A phenylalanine on one of the target's helices lies at the heart of this site, flanked by a histidine, charged residues and a proline-bearing loop. The target was an acylphosphatase from Methanomicrobiales, and the binder a 66-residue minibinder. All structures and outcomes here were computed, and none was measured by experiment.

Target: MERITAIARGRVQGVGYRHFVETCARATGVHGYVKNLPDGSVEMVAESSPASLSDFIRYAHARDNPGIHVEQIDVSPGPATGEYRGFRVEW

Starting binder: SKEGLEGWLRFYKRAIERAKKDAEEFFKNNPNISEEERKEREEYYKEKIAFLKKARDVTIEALKQQ

This is the structural model for those sequences.
């Protein structure tokens, strides 16, 4: 069990990216949350196996996605707490 | 690319079906929740599925322009 905090930048607010990220989390089996930040970026926190976290971030880049443009995702590792029981979209 | 768009189309189609199944399973497994909680969950799944269907349709339109 590992944890990451990831910050996505680009055209990621107002385009449904939080629902998209939750869908990626459901597909890869990661737990955590996603929320918009005041500076226009999107914060993601995810806990799972290293393999599932790698898959999650790859999907979250949304490469070749017609409606979402992610310019960069900055990923920071951290200790897993096991506190998340699902994946939530936060406001 | 055409290959990338086809990948996203498959992703959204699968996600729509999974979201529908998730909603059905949630209400089947939680028959005694309050009416307020039921309405909140119904709205959540409705909004999620609406987003996924719109994303699917945008992807289909993008494929027509390949």

On the binder's first helix, Trp8, Phe11 and Tyr12 gathered around the target's Phe20, and Phe51 joined them from the second. Trp8 also lay against the target's Tyr59, Ala62, Asp64 and Asn65, and hydrogen-bonded to the backbone of Arg63. Binder Asp22 and Lys48 formed salt bridges with target Arg26 and Glu22, respectively. Each trial edited the template, meaning the best design so far.

## Trial 1: Y12F+F51Y

Binder Tyr12 packed against target Phe20 and hydrogen-bonded to Asn65, while binder Phe51 lay against target Gly16, His19 and Phe20. The model said Y12F+F51Y greatly weakened the interface. Both rings kept their packing partners, but the hydrogen bond vanished, and binder Phe11 and Arg18 lost touch with target Phe20 and Ala27, respectively. Either the lost hydroxyl or the added one could have been responsible.

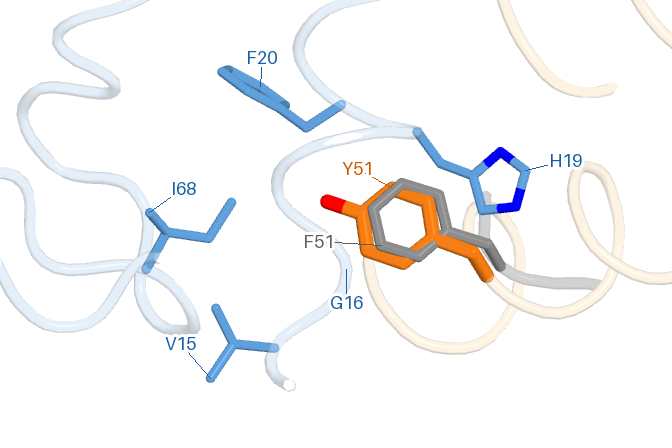
F51Y beside target Gly16, His19 and Phe20, with the old side chain gray, the new one orange and the target's residues blue. Each close-up shows one of several predicted models, with close polar atoms joined by dashes; only those that persist from model to model count as bonds in the text.

## Trial 2: A15G+R18A

On the binder's first helix, Ala15 grazed target Thr23, and Arg18 pressed against target Arg26 and Ala27. With A15G+R18A in the sequence, predicted affinity was higher, and this became the template. Gly15 still grazed Thr23, and Ala18 just reached Arg26. Binder Tyr44 gained a hydrogen bond to target Glu22, and Lys48 gained packing against His19 and Glu22. Relief of repulsion between the arginines is a plausible reason, though neither edit was tested alone.

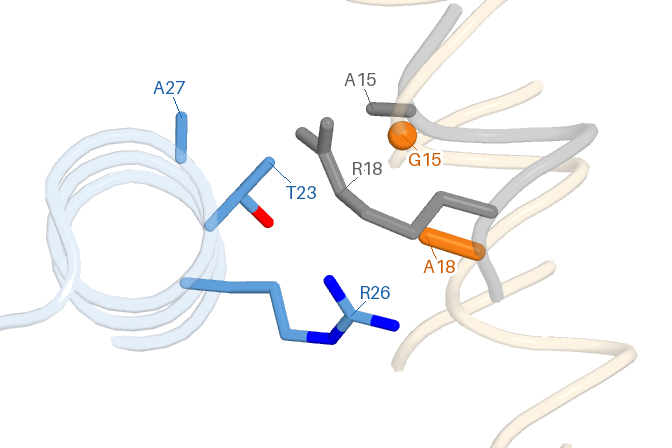
R18A and A15G opposite target Thr23, Arg26 and Ala27.

## Trial 3: D22Y

Binder Asp22 formed the salt bridge with target Arg26. Against the template, D22Y was predicted to perform far worse. No reliable bound structure emerged, perhaps because neutral tyrosine could not replace the charge pairing.

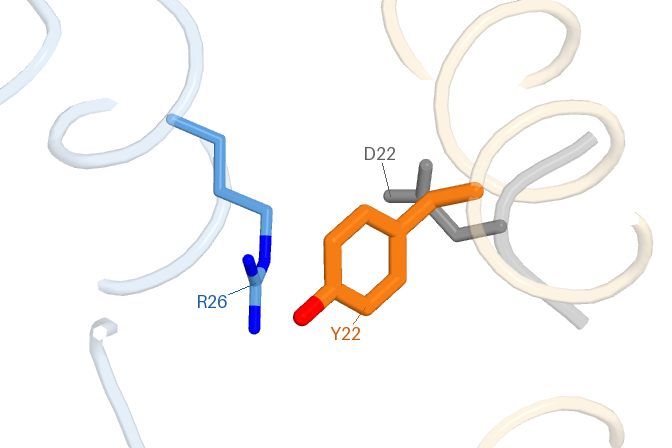
D22Y near target Arg26.

## Trial 4: L5G

Leu5, early in the binder's first helix, rested on target Pro66. Due to L5G, the modelled interaction was severely undermined. The binder could not be placed with confidence. Glycine probably gave up a useful nonpolar contact, and may also have loosened the helix.

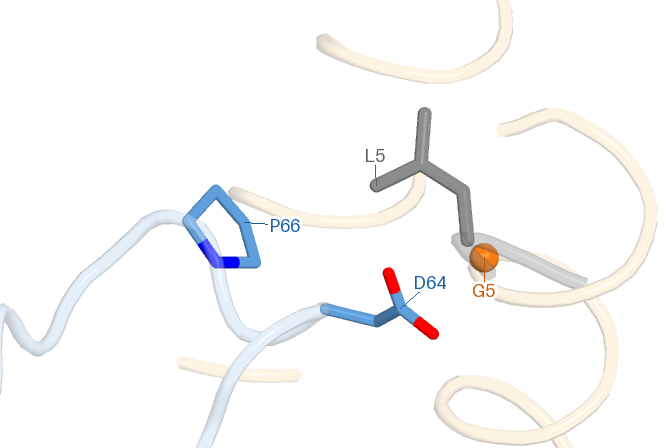
L5G near target Asp64 and Pro66.

## Trial 5: D22M

D22M put a flexible, uncharged chain in place of the binder aspartate paired with target Arg26. The model said it weakened the interface sharply. The binding arrangement became uncertain, again suggesting that the charge mattered.

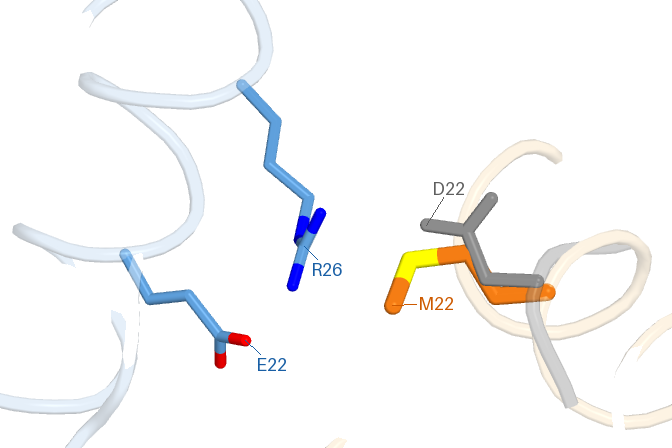
D22M near target Glu22 and Arg26.

## Trial 6: D22E

D22E lengthened the binder's acidic partner for target Arg26 by one carbon. Once it was in the sequence, expected affinity was much lower. The salt bridge survived, but the new glutamate approached the target's own Glu22, and binder Lys48 came close to target Arg26. These like-charge encounters suggest that the acid's reach mattered as well as its charge.

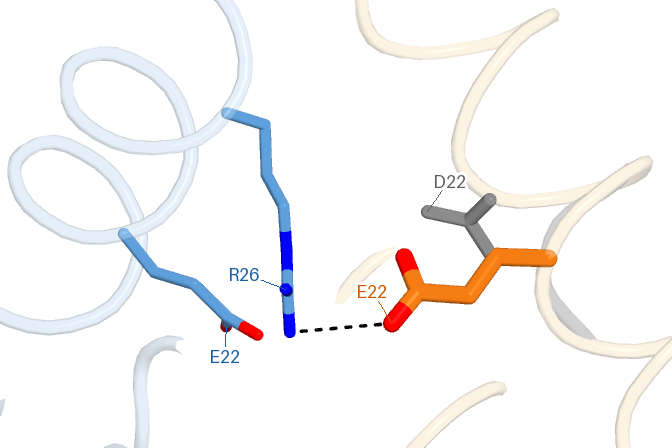
D22E near target Glu22 and Arg26.

## Trial 7: D22V

D22V swapped the binder aspartate facing target Arg26 for a compact, branched side chain. The variant was predicted to fall far short of the template. It yielded no dependable complex, so a short side chain without the charge was apparently not enough.

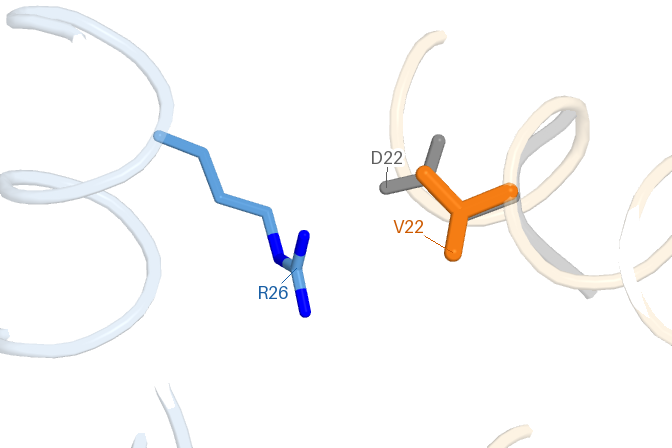
D22V near target Arg26.

## Trial 8: E47V+A62S

On the binder's second helix, Glu47 brushed target His19 and Ala62 brushed target Pro66. With E47V+A62S, the computed interaction was badly undermined, and the binder's position was unresolved. Such faint original contacts do not explain so large a loss.

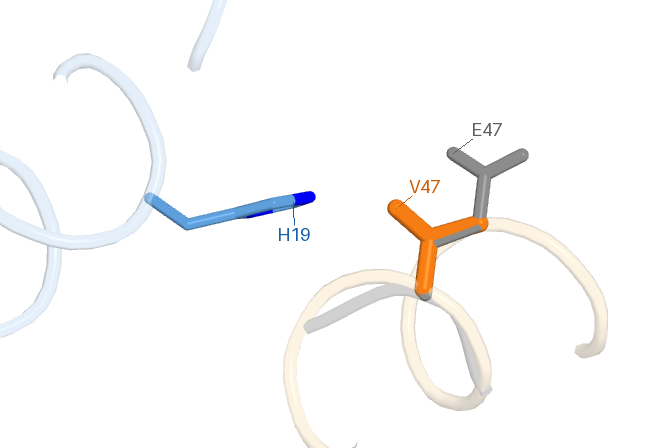
E47V near target His19, with the variant laid onto the earlier design's pose.

## Trial 9: F11G+V58I

Binder Phe11 packed against target Phe20, Thr23, Cys24 and Tyr59, and binder Val58 against target Pro66. The model said F11G+V58I greatly weakened the interface. It found no convincing way to seat the binder. Removing the ring probably left a hollow, although the bulkier isoleucine may have contributed.

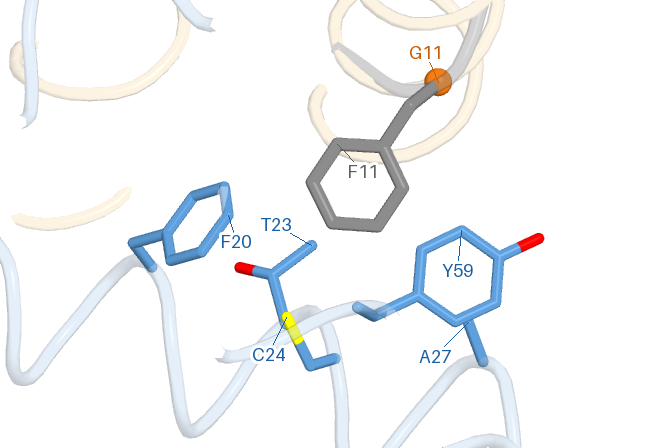
F11G facing target Phe20, Thr23, Cys24 and Tyr59, with the variant laid onto the earlier design's pose.

## Trial 10: F11Q+A18N

F11Q+A18N put amides in place of the binder's ring beside target Phe20 and the alanine grazing target Arg26. Predicted affinity was much lower. No trustworthy complex resulted. Glutamine likely suited the largely nonpolar pocket poorly, but its effect cannot be separated from the asparagine's.

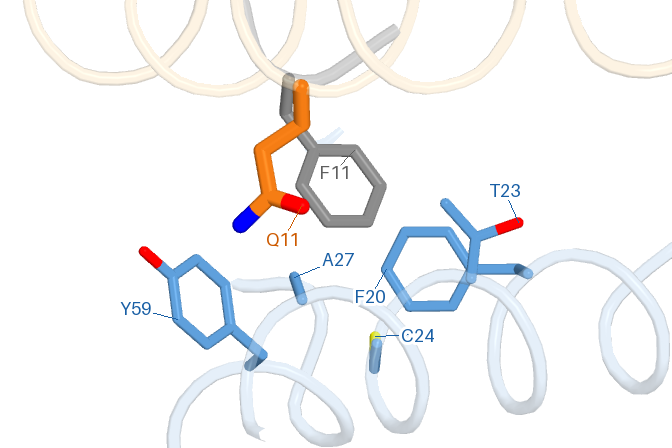
F11Q facing target Phe20, Thr23, Cys24 and Tyr59, overlaid on the earlier design's pose.

## Trial 11: Y12I

Binder Tyr12 offered a ring to target Phe20 and a hydroxyl to Asn65. Y12I was predicted to trail the template by a wide margin. The bound arrangement was unclear, plausibly because isoleucine could supply neither the aromatic face nor the hydrogen bond.

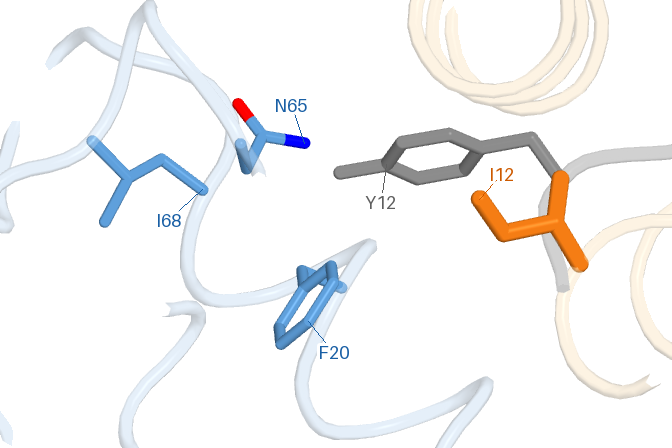
Y12I near target Phe20, Asn65 and Ile68.

## Trial 12: F11T

F11T changed only the binder ring lodged among target Phe20, Thr23, Cys24 and Tyr59. Due to this edit, the modelled interaction was heavily undermined, with no credible placement of the binder. Threonine was probably too small and polar to fill the pocket, a reading consistent with the glycine and glutamine variants.

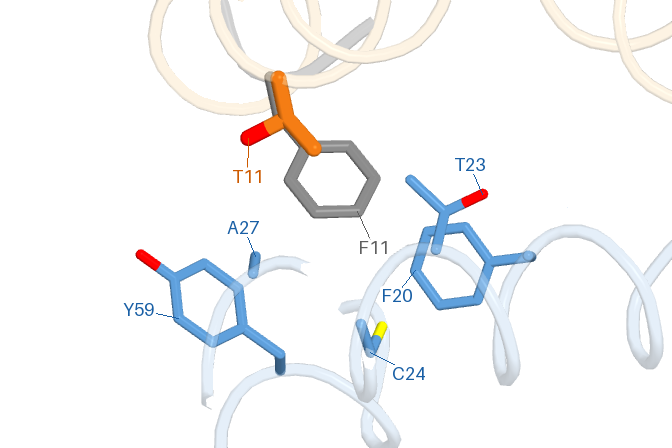
F11T facing target Phe20, Thr23, Cys24 and Tyr59, superimposed on the earlier design's pose.

## Trial 13: A55Q

Ala55, on the binder's second helix, had no persistent contact with the target. The model said A55Q strengthened the interface, and the edit joined the template. Gln55 lightly touched target Asn65, Gly67 and Ile68, while binder Ala18 settled against Arg26. The longer polar chain may have spanned a gap to the loop, though these light contacts explain the gain only in part.

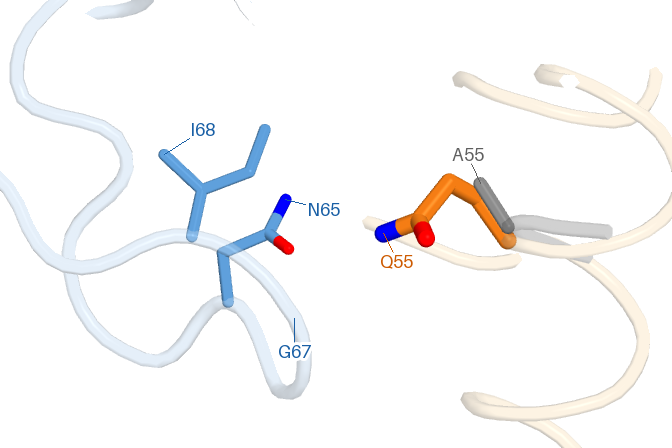
A55Q beside target Asn65, Gly67 and Ile68.

## Trial 14: F51M

Binder Phe51 covered target Gly16, His19 and Phe20. Once F51M was in the sequence, expected affinity was far lower. Methionine kept Gly16 and His19 but missed Phe20. Binder Gln55 gained a hydrogen bond to the Gly16 backbone, yet Phe11 lost target Tyr59, and Tyr44 lost packing against target Glu22 and Trp91. The rigid ring may have helped seat both helices.

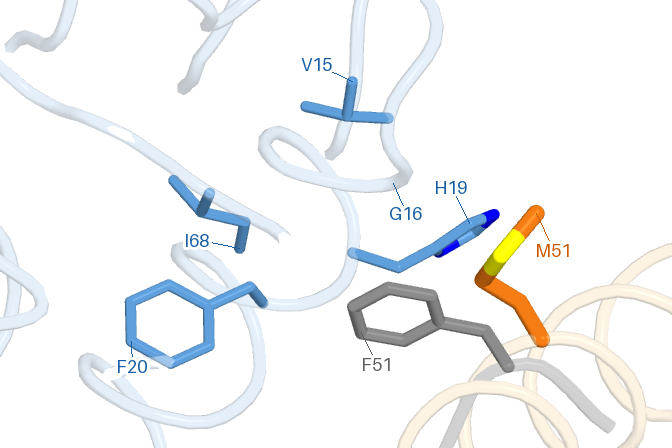
F51M beside target Gly16, His19 and Phe20.

## Trial 15: E25D+E35P

Binder Glu25, in the first helix, and Glu35, in the second, made no lasting contact with the target. E25D+E35P was predicted to roughly match the template, which was retained. Neither replacement engaged the target, which probably explains the tolerance.

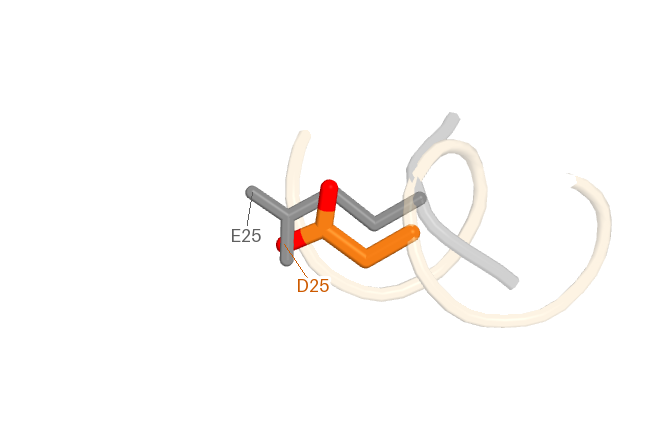
E25D, with no target residue close enough to be drawn.

## Trial 16: E35P

E35P alone replaced binder Glu35, away from the interface. The computed interaction was essentially undisturbed, and the edit was not kept. Pro35 stayed clear of the target, though binder Tyr44 lost its packing against target Glu22. Proline is often tolerated at the start of a helix, where this one sat.

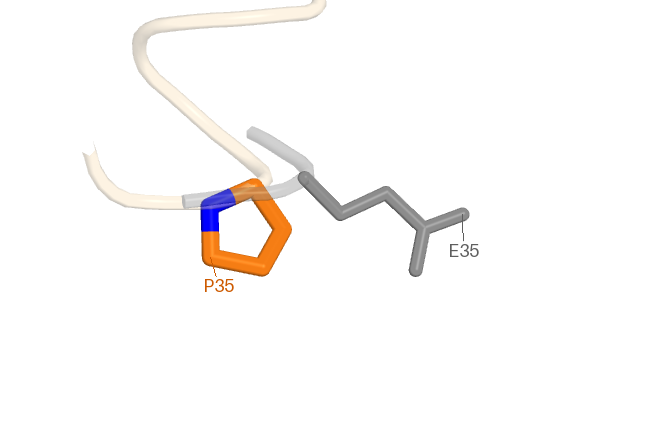
E35P, with no target residue near enough to appear.

## Trial 17: E47F+F51I

Binder Glu47 skimmed target His19, and Phe51 packed against target Gly16, His19 and Phe20. The model said E47F+F51I weakened the interface severely. No binding geometry could be trusted. Isoleucine may have fitted poorly where the flat ring had been, but the new ring at 47 could also have interfered.

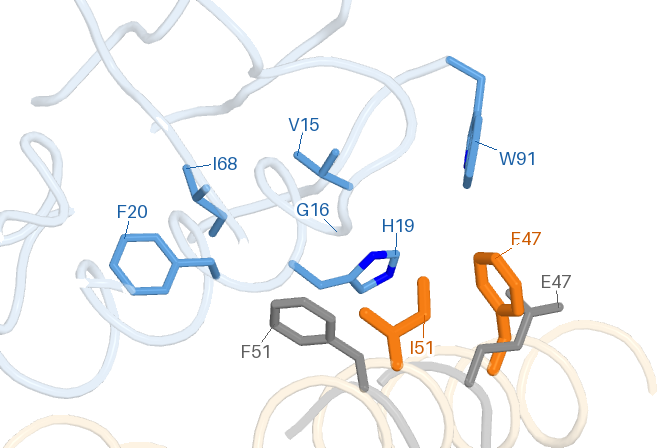
F51I and E47F near target Gly16, His19, Phe20 and Trp91.

## Trial 18: Y12W+D22R

Binder Tyr12 contacted target Phe20 and Asn65, while binder Asp22 both packed and formed a salt bridge with target Arg26. With Y12W+D22R, predicted affinity was much lower, and the complex was poorly defined. Arginine likely turned attraction into repulsion, and tryptophan lacked the hydroxyl that had reached Asn65. Their separate effects remain unknown.

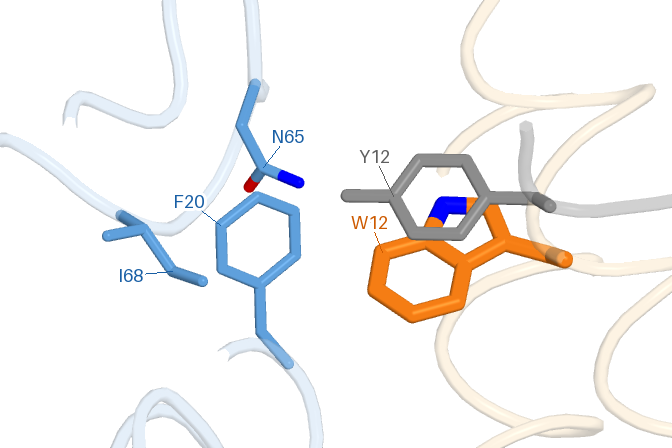
Y12W near target Phe20, Asn65 and Ile68.

## The resulting design

The best design came from trial 13 and carried A15G+R18A+A55Q. It was predicted to bind far better than the start, with a confidently modelled interface.

Final binder: SKEGLEGWLRFYKRGIEAAKKDAEEFFKNNPNISEEERKEREEYYKEKIAFLKKQRDVTIEALKQQ

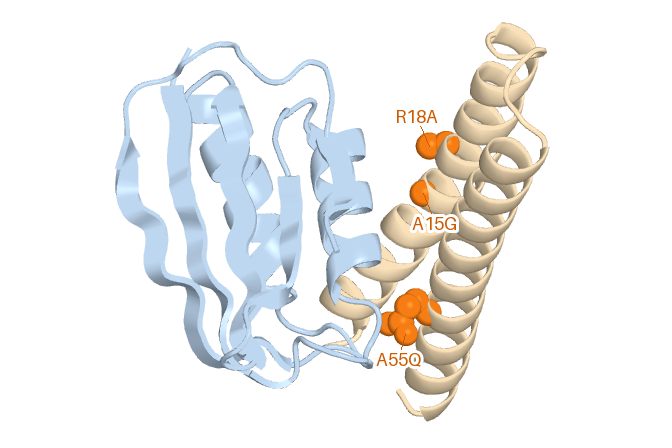
The whole final complex, with the target pale blue, the binder pale orange and the side chains that differ from the start as orange spheres.

## What this target wants

The predictions favor an aromatic cluster around target Phe20: binder Phe11 filling the pocket toward Cys24 and Tyr59, Tyr12 offering its hydroxyl to Asn65, and Phe51 covering Gly16 and His19. Trp8 completed the cluster but was never varied. They also favor nonpolar cover for target Pro66, supplied by binder Leu5 and Val58, and glutamine at binder position 55 beside that loop.

Opposite target Arg26, the predictions favor a short acid, aspartate, at binder position 22, and alanine over arginine at 18, tested together with Gly15. Binder Tyr44 and Lys48 engaged target His19 and Glu22, and Leu52 packed against Thr23, though none of these was edited. The changes to avoid, by these predictions, are replacing the central rings with smaller or nonaromatic side chains, stripping away Leu5, neutralizing or lengthening Asp22, and bringing like charges near the target's Arg26 or Glu22.